An Antibody Fv Against the DjlA N-Terminal Domain: Which Side Chains Does the Site Favor?

Target, co-chaperone DjlA N-terminal domain-containing protein from Bacteroidota: MKLNKPIAGYHLLMILSAVDNQFSFKEDKVIAEFISQQFPIEINLDNEISFLAALPKSEYMEHFQKAMADFYSDSTEAERMNLIDFAVKLAKATQPITKEENIFIDELFNEWTETAI
Starting design, an antibody Fv given as VH and VL: VH: QVQLVQSGAEVKKPGSSVKVSCKASGGIFIDRSTSWVRQAPGQGLEWMGGINYTRGTINYAQKFQGRVTITADESTSTAYMELSSLRSEDTAVYYCARLGSDLGLGGILKYVWGQGTLVTVSS VL: AIRMTQSPSSVSASVGDRVTITCRASQGVYYGLAWYQQKPGRAPKLLISTAFILQSGVPSRFSGGGSGRGFTLTISSLQLEDFATYYCQQKFRPPLTFGQGTKVEIK

A model of the two together, with the target as the first chain:
Amino acid sequence: MKLNKPIAGYHLLMILSAVDNQFSFKEDKVIAEFISQQFPIEINLDNEISFLAALPKSEYMEHFQKAMADFYSDSTEAERMNLIDFAVKLAKATQPITKEENIFIDELFNEWTETAI
Amino acid sequence: QVQLVQSGAEVKKPGSSVKVSCKASGGIFIDRSTSWVRQAPGQGLEWMGGINYTRGTINYAQKFQGRVTITADESTSTAYMELSSLRSEDTAVYYCARLGSDLGLGGILKYVWGQGTLVTVSS
Amino acid sequence: AIRMTQSPSSVSASVGDRVTITCRASQGVYYGLAWYQQKPGRAPKLLISTAFILQSGVPSRFSGGGSGRGFTLTISSLQLEDFATYYCQQKFRPPLTFGQGTKVEIK
Repeated sequence: MKLNKPIAGYHLLMILSAVDNQFSFKEDKVIAEFISQQFPIEINLDNEISFLAALPKSEYMEHFQKAMADFYSDSTEAERMNLIDFAVKLAKATQPITKEENIFIDELFNEWTETAI
Repeated sequence: QVQLVQSGAEVKKPGSSVKVSCKASGGIFIDRSTSWVRQAPGQGLEWMGGINYTRGTINYAQKFQGRVTITADESTSTAYMELSSLRSEDTAVYYCARLGSDLGLGGILKYVWGQGTLVTVSS
Repeated sequence: AIRMTQSPSSVSASVGDRVTITCRASQGVYYGLAWYQQKPGRAPKLLISTAFILQSGVPSRFSGGGSGRGFTLTISSLQLEDFATYYCQQKFRPPLTFGQGTKVEIK
């Protein structure tokens, strides 16, 4: 099932937050900021939270890549770089930045730039 | 653990061509891209061109446009760079660098460089 | 092509010193910047990708910062094995140009 752009973005940031097994108020604030940017009215994300909570960590990269493709198909370069800014802000909220976060951010940038080289 | 092994050093005359190979071995590696980079004696690193396998694109630095051809053989996991109309200024160490996913590590991206190939162009 | 300018071109330092190398892009590259270390006769070694991501096996005394057009590599406490030449490379848009290099020498 294809996710729309802002929901795909939410999945990307939530997976990035979850890979280090830590949830922090700073991370919650970053994700909330992204959601408020995408939706002018408060929305219910309980289904998305329930889905992601049930997702096994062994499936995180596969689902992350699918959400990246869904986001890419409906976004401009500027919108993709904006999401990367949120991802970086999220990673820096967890000090130090974990090896797992590095892997997912590296994937994000390399897949969304022309050269990945 | 994936390794890149390049073909051996070559001595070439001006006006000839050289083809350098870069073979990946030692693991299950899904290529995302290959770059070729050279370094003349005492000089810095110079990007020559590359293939993005995900996007299906090939790019060359303008300096080498028309003289360089970058190819790959997926069946042997080998990338190639051919430089034609060689001049003494082309004397350099030529490196391949590859980005790919290591399936044995859950698809983690790995950046791998070859050992370099010295190409000497002299009369 | 995006031009990458490193400064300084060389630095003379002692073990334990804090060393900072700067790289500037002629156009914005977002986070698309890598840092490499190279010792004589060897292939470059990737230290940092995506401006700040420390590669596996690279000591934590190395750190990267910046985005857009201005970037830094910092070695917080220089060790004997860190004397080398360092290069930045933008990886956002071809041609994937390198800076001129910065040689870190023992004082």

Where does this antibody sit, and what does it meet there? The site combines helical surface with the tail that ends the target chain shown. VL covers a greasy patch around M81, I84, V88 and I97, using Y30, Y31 and F52. VH R32 pairs its positive charge with the target's E107 and E111, and VL R93 does the same with E77. Between the chains lies the tail, T113 to I117, touched by VH S33 and by VL K91, F92, P94 and L96. Residues are numbered sequentially along each chain.

Every structure here is a computed model, and each verdict on binding is also computed, from how a structure prediction model judged the interface; nothing was measured. Each mutant is compared with the baseline, meaning the best design so far.

1. What happens when VH S35D + VL Y30V are made together in the starting design? Prediction: the mutant is expected to be a weaker binder, and the baseline stays. VH S35, in CDR-H1, has only a faint contact with the target's I117, and D35 has no steady one. VL Y30, in CDR-L1, lies against M81, and V30 still does. The contacts do not separate the two edits, though a negative charge placed near greasy I117 may be part of the cost.

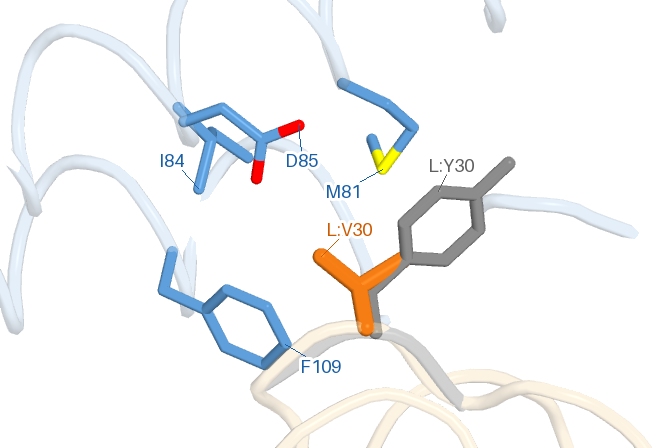
VL Y30V near target residues M81, I84, D85 and F109, with the old side chain in gray, the new one in orange and the target in blue. The close-ups each come from a single predicted structure, whose polar contacts are dashed; the discussion ignores those that don't recur across predictions.

2. Do VH I108V + VL L54S matter to this interface? Prediction: binding is essentially unchanged, so the baseline is kept. VH I108, in CDR-H3, only grazes the target's I103, and V108 loses even that. VL L54, in CDR-L2, is at the fringe near N102, and S54 stays there. Neither original side chain has much contact to lose, which probably explains the indifference.

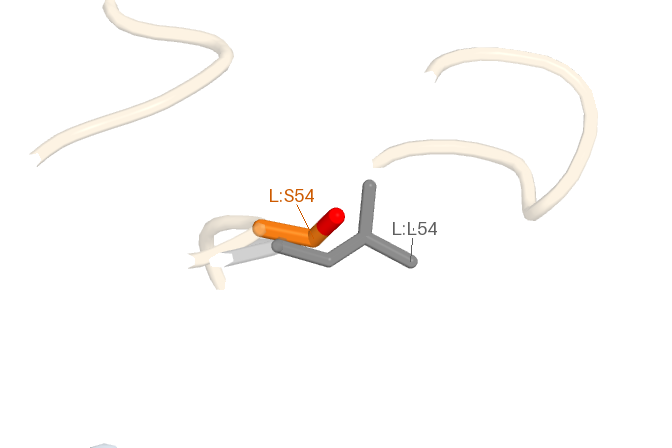
VL L54S, where no target residue is close enough to be drawn.

3. How does the design respond to VL Y30Q + K91T? Prediction: the mutant outperforms the baseline in silico and becomes the new baseline. Y30 touches only M81. Q30 also reaches I84 and F109, and its side chain hydrogen-bonds to D85 and to the backbone of M81. In CDR-L3, residue 91 keeps its own backbone hydrogen bond to T115, while its side-chain contact moves from I117 to T115. The polar amide of Q30 plausibly helps beside D85, but the edits arrive together and the credit stays shared.

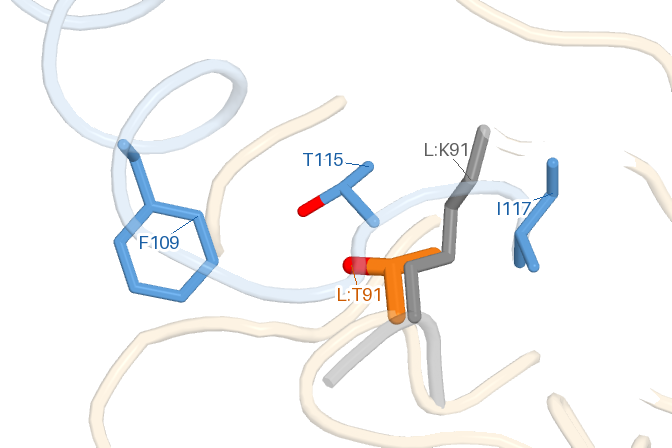
VL K91T near target residues F109, T115 and I117.

4. Can a greasy side chain without a ring stand in for a tyrosine, as in VL Y31L? Prediction: the mutant is a much weaker binder in the model, and the baseline is retained. Y31, in CDR-L1, nestles among the target's I84, D85, V88 and F109 and hydrogen-bonds to D85. For L31 the model gives no placement reliable enough to read contacts from. Leucine has neither the aromatic ring nor the hydroxyl, so it likely cannot replace both roles.

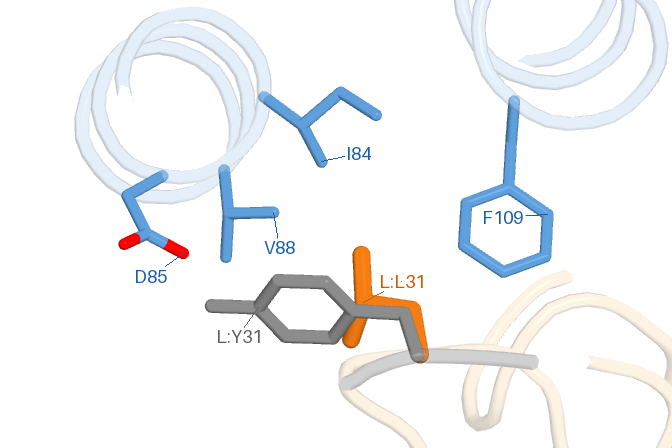
VL Y31L near target residues I84, D85, V88 and F109.

5. What do VH G50N + VL S56T do? Prediction: binding is about the same, and neither edit is carried forward. VH G50, in CDR-H2, has no steady contact with the target, and N50 gains only marginal ones with E114 and A116. VL residue 56, in CDR-L2, is out of contact before and after. VH Y111 now also rests against I117. These small gains presumably add too little to register.

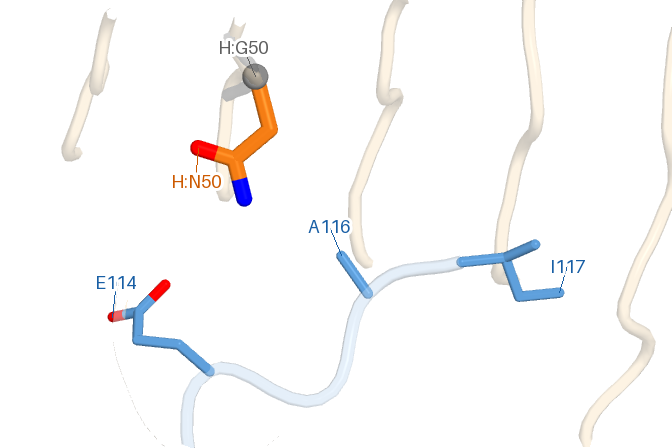
VH G50N near target residues E114, A116 and I117.

6. Is isoleucine an adequate substitute for phenylalanine in VL F52I? Prediction: the mutant falls far below the baseline in silico, and F52 stays. F52, in CDR-L2, lies against V88 and I97 of the target. I52 still meets both and adds K92, so its own contacts look intact. Elsewhere, VL Q30 loses its hydrogen bonds to D85 and the M81 backbone and its contact with I84, while VH R55, L109 and Y111 each gain a contact. The likeliest reason is the loss of the broad aromatic ring, which the neighboring contacts seem to depend on.

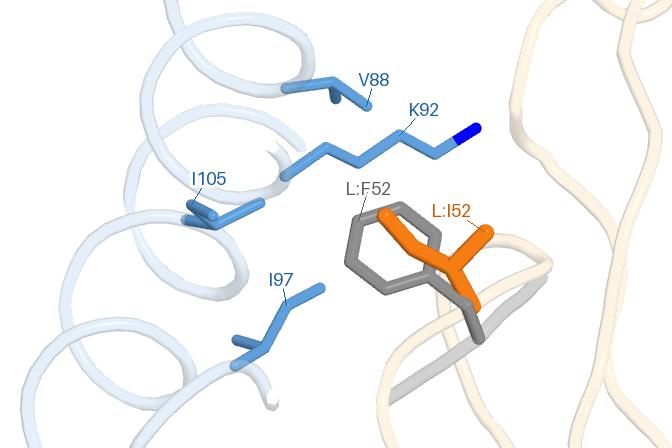
VL F52I near target residues V88, K92, I97 and I105.

7. How does the baseline take VH S33A + VL T91K, the second of which restores the starting residue? Prediction: there is no real change in binding, and the baseline stands. VH A33 touches the target's A116 just as S33 does. VL K91 gives up the backbone hydrogen bond and the contact with T115, and returns to I117. VL F92 loses T113, while VH S35 gains a hydrogen bond to the backbone of I117 and VH Y111 gains contact with I117. Losses and gains may simply offset each other.

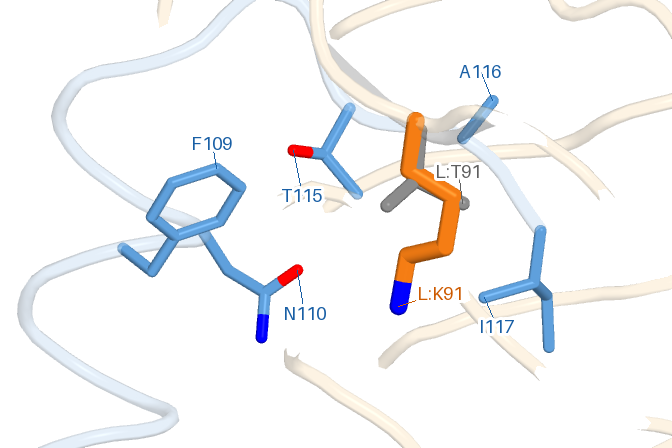
VL T91K near target residues F109, N110, T115, A116 and I117.

8. What follows from VH I108E + VL T50V, one edit adding a charge and the other removing a hydroxyl? Prediction: binding is improved, and the mutant is the new baseline. VH E108 keeps the contact with I103. VL T50, in CDR-L2, hydrogen-bonds to D106 and touches F109; V50 gives up that hydrogen bond but lies against both residues. VH L109 also gains contact with D106. Valine's nonpolar surface may suit F109 better, but the two edits are not tested apart.

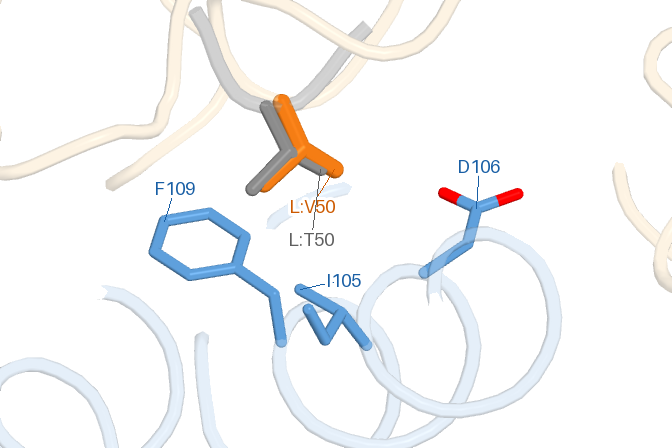
VL T50V near target residues I105, D106 and F109.

9. What becomes of the interface with VH R55Q + VL V50A? Prediction: the mutant is expected to be a far weaker binder, and both edits are dropped. VH R55, in CDR-H2, touches and hydrogen-bonds to the target's Y72, and also hydrogen-bonds to the backbone of E111. VL V50 lies against D106 and F109. The model cannot place either new side chain dependably, so the new contacts are unknown. Glutamine is shorter and uncharged and alanine is smaller than valine; either loss could contribute, and the pair cannot be split.

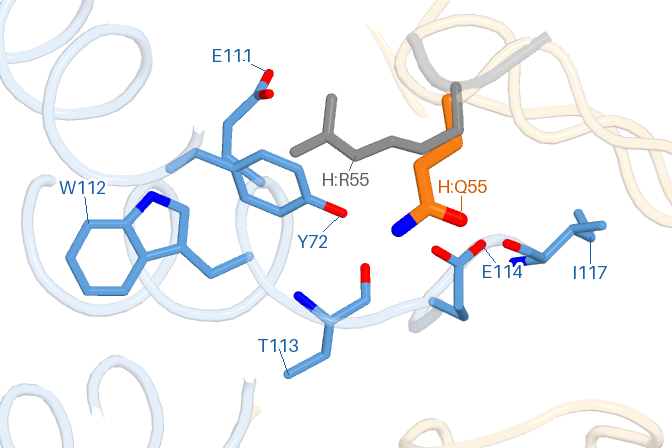
VH R55Q, laid onto the earlier design's pose, near target residues Y72, E111, W112, T113, E114 and I117.

10. Is there room for a long side chain in VH S33M? Prediction: the mutant underperforms in silico, and S33 is kept. S33, in CDR-H1, sits against A116 in the target's tail. M33 leaves A116 for E114, and VH Y111 loses its contact with D106. A bulky nonpolar chain next to a charged glutamate is probably a poor match, whereas the small alanine tried here earlier kept the A116 contact.

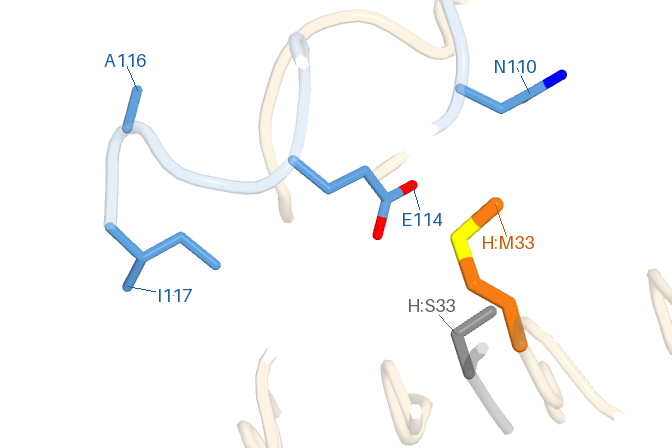
VH S33M near target residues N110, E114, A116 and I117.

11. What if a residue with no side chain receives a large one, as in VL G32M? Prediction: binding is sharply reduced, and the baseline is unchanged. G32, in CDR-L1, makes only a slight contact with the target's F109. The model offers no trustworthy position for M32, so its contacts cannot be described. The simplest inference is that methionine is too big for this spot.

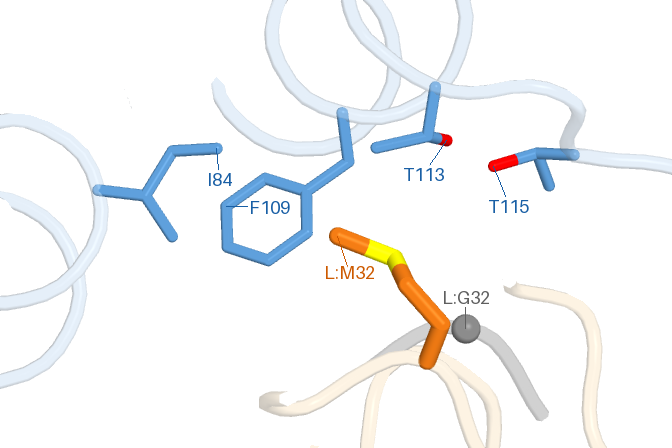
VL G32M near target residues I84, F109, T113 and T115.

12. Does a larger, aromatic side chain do more at VH L99F? Prediction: the mutant is predicted to bind more weakly, and L99 remains. L99, in CDR-H3, touches N110 of the target. F99 touches N110 and A116, and VH N52 gains a hydrogen bond to the backbone of E114. Against that, VH E108 loses I103, and VH L109 loses both D106 and N110. The bulkier ring may disturb the rest of the loop, costing more than it adds.

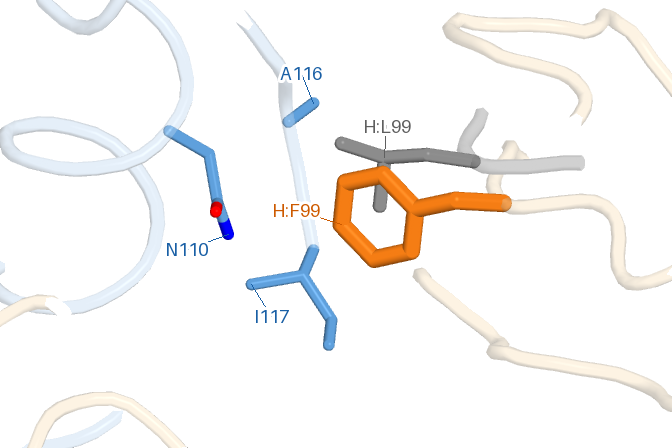
VH L99F near target residues N110, A116 and I117.

13. And the reverse, removing a side chain altogether with VL L96G? Prediction: this mutant is a stronger binder in the model and becomes the new baseline. L96, in CDR-L3, lies against T115 and A116; G96 keeps only a faint contact with A116. VL T91 loses its backbone hydrogen bond to T115, and VH S33 loses A116. In return, VH W47 hydrogen-bonds to the backbone of I117, and VH R55 to the backbones of W112 and T113. Less bulk at position 96 may let the tail and VH meet more favorably. As the only edit, it accounts for the whole predicted gain.

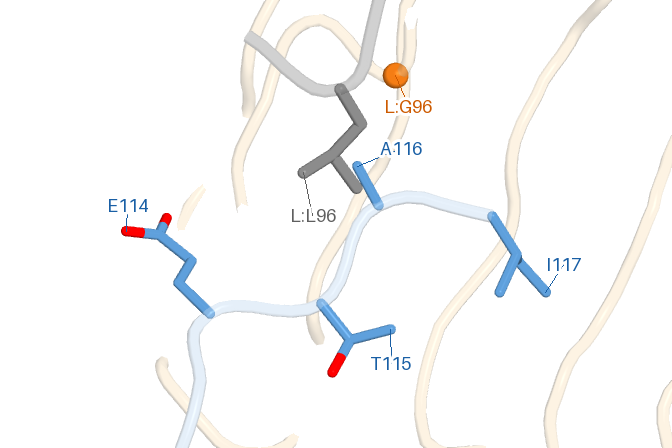
VL L96G near target residues E114, T115, A116 and I117.

14. How do two leucines fare in VL Y31L + V50L? Prediction: the mutant drops far below the baseline in silico, and neither edit is kept. L31 still touches V88 and F109 but loses I84, D85 and the hydrogen bond to D85. L50 adds I105 and D106 to the contact with F109. VH R55 gains T113, while VH Y111 loses D106, VL F52 loses V88 and VL I53 loses I105. Y31L alone was already very costly, so the missing tyrosine is a likely cause; the effect of V50L stays unresolved.

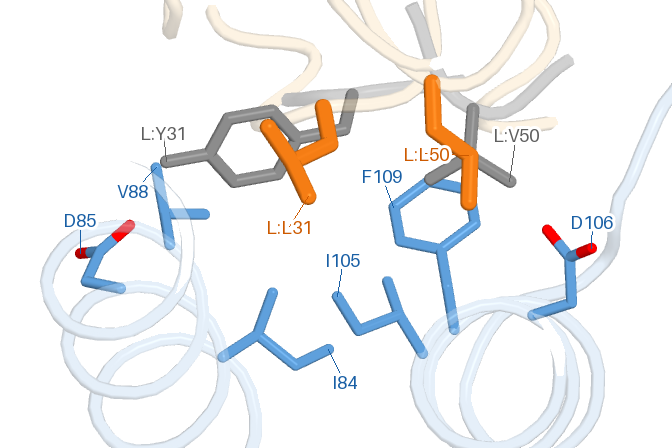
VL Y31L and V50L near target residues I84, D85, V88, I105, D106 and F109.

15. Do VL V29T + L54I shift anything? Prediction: binding is unchanged to within a small margin, and the baseline holds. Residue 29, in CDR-L1, has the same marginal contact with F109 as valine or threonine. L54 brushes N102, and I54 has no steady contact. Both positions lie at the edge of the interface, which likely explains why the swaps matter so little.

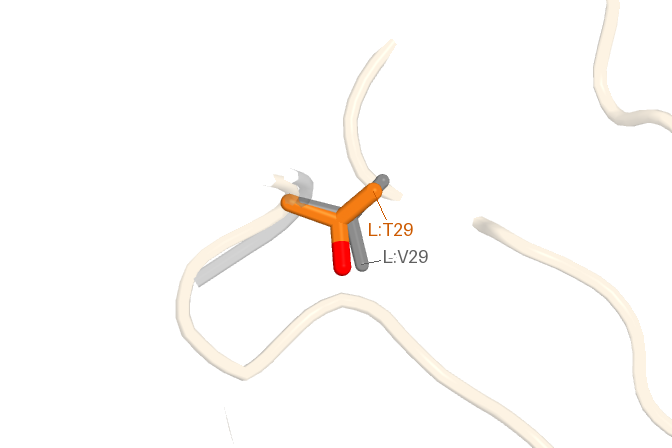
VL V29T, where no target residue is close enough to be drawn.

16. What do VL F52T + F92Y do, one edit removing a ring and the other adding a hydroxyl to one? Prediction: the mutant is expected to bind far more weakly, and the baseline stays. T52 keeps K92 but loses V88 and I97. Y92, in CDR-L3, keeps T113 and gains M81 and a hydrogen bond to E77. Meanwhile VL Q30 loses its hydrogen bond to D85, and VL Y31 loses I84 and F109. Small, polar threonine is a poor match for V88 and I97, and F52I alone also failed badly in the model, so position 52 is the likelier culprit. F92Y cannot be judged from this pair.

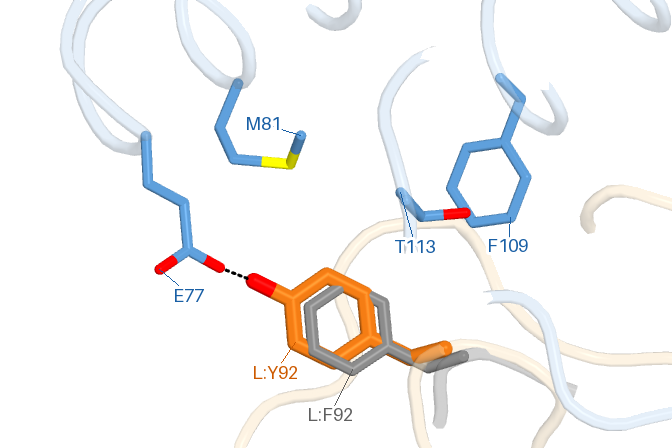
VL F92Y near target residues E77, M81, F109 and T113.

Which design leads at the end? It is the mutant from trial 13, which carries VH I108E and VL Y30Q, T50V, K91T and L96G, and is predicted to bind far more tightly than the starting design.

Final design, VH and VL: VH: QVQLVQSGAEVKKPGSSVKVSCKASGGIFIDRSTSWVRQAPGQGLEWMGGINYTRGTINYAQKFQGRVTITADESTSTAYMELSSLRSEDTAVYYCARLGSDLGLGGELKYVWGQGTLVTVSS VL: AIRMTQSPSSVSASVGDRVTITCRASQGVQYGLAWYQQKPGRAPKLLISVAFILQSGVPSRFSGGGSGRGFTLTISSLQLEDFATYYCQQTFRPPGTFGQGTKVEIK

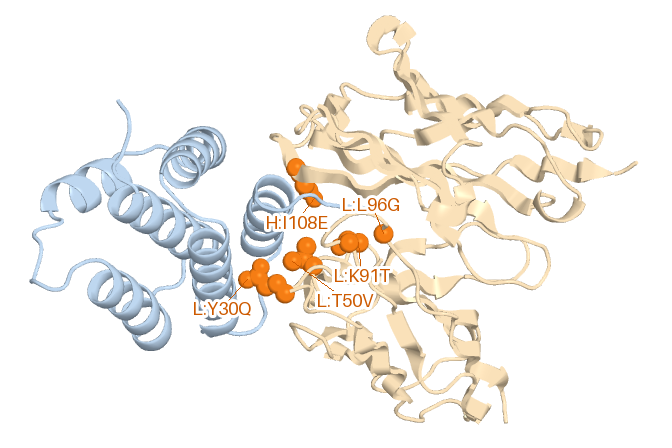
The whole final complex, with the target in pale blue, the binder in pale orange, and the side chains that differ from the start as orange spheres.

What, then, does this target want from a binder? For the greasy helical patch, the predictions favor aromatic residues on VL. F52 should stay phenylalanine, since isoleucine alone fails badly and threonine does so in a pair. Y31 should stay tyrosine, which offers both a ring and a hydrogen bond to D85. Beside them, glutamine at VL 30 looks favorable, though it was tested only with K91T. Valine at VL 50 suits the surface near F109, but its gain came with I108E, and the failures of alanine and leucine there also came in pairs.

Around the tail, the predictions favor economy. Glycine at VL 96 is the clearest single gain, and VL G32 should not be filled with methionine. VH 33 accepts serine or alanine but not methionine, and VH L99 is better left as leucine than enlarged to phenylalanine. VH R55, which hydrogen-bonds to the backbones of E111, W112 and T113 in the final model, is worth keeping, although its loss was tested only alongside V50A.

The target's acidic residues invite positive charge: VH R32 pairs with E107 and E111, and VL R93 with E77. Those two arginines were never varied, so their value is inferred from contacts alone. Edge positions such as VL 29 and 54 offer little to gain. Above all, the predictions advise against trading a well-placed ring for a smaller side chain, or adding bulk where the interface is already close.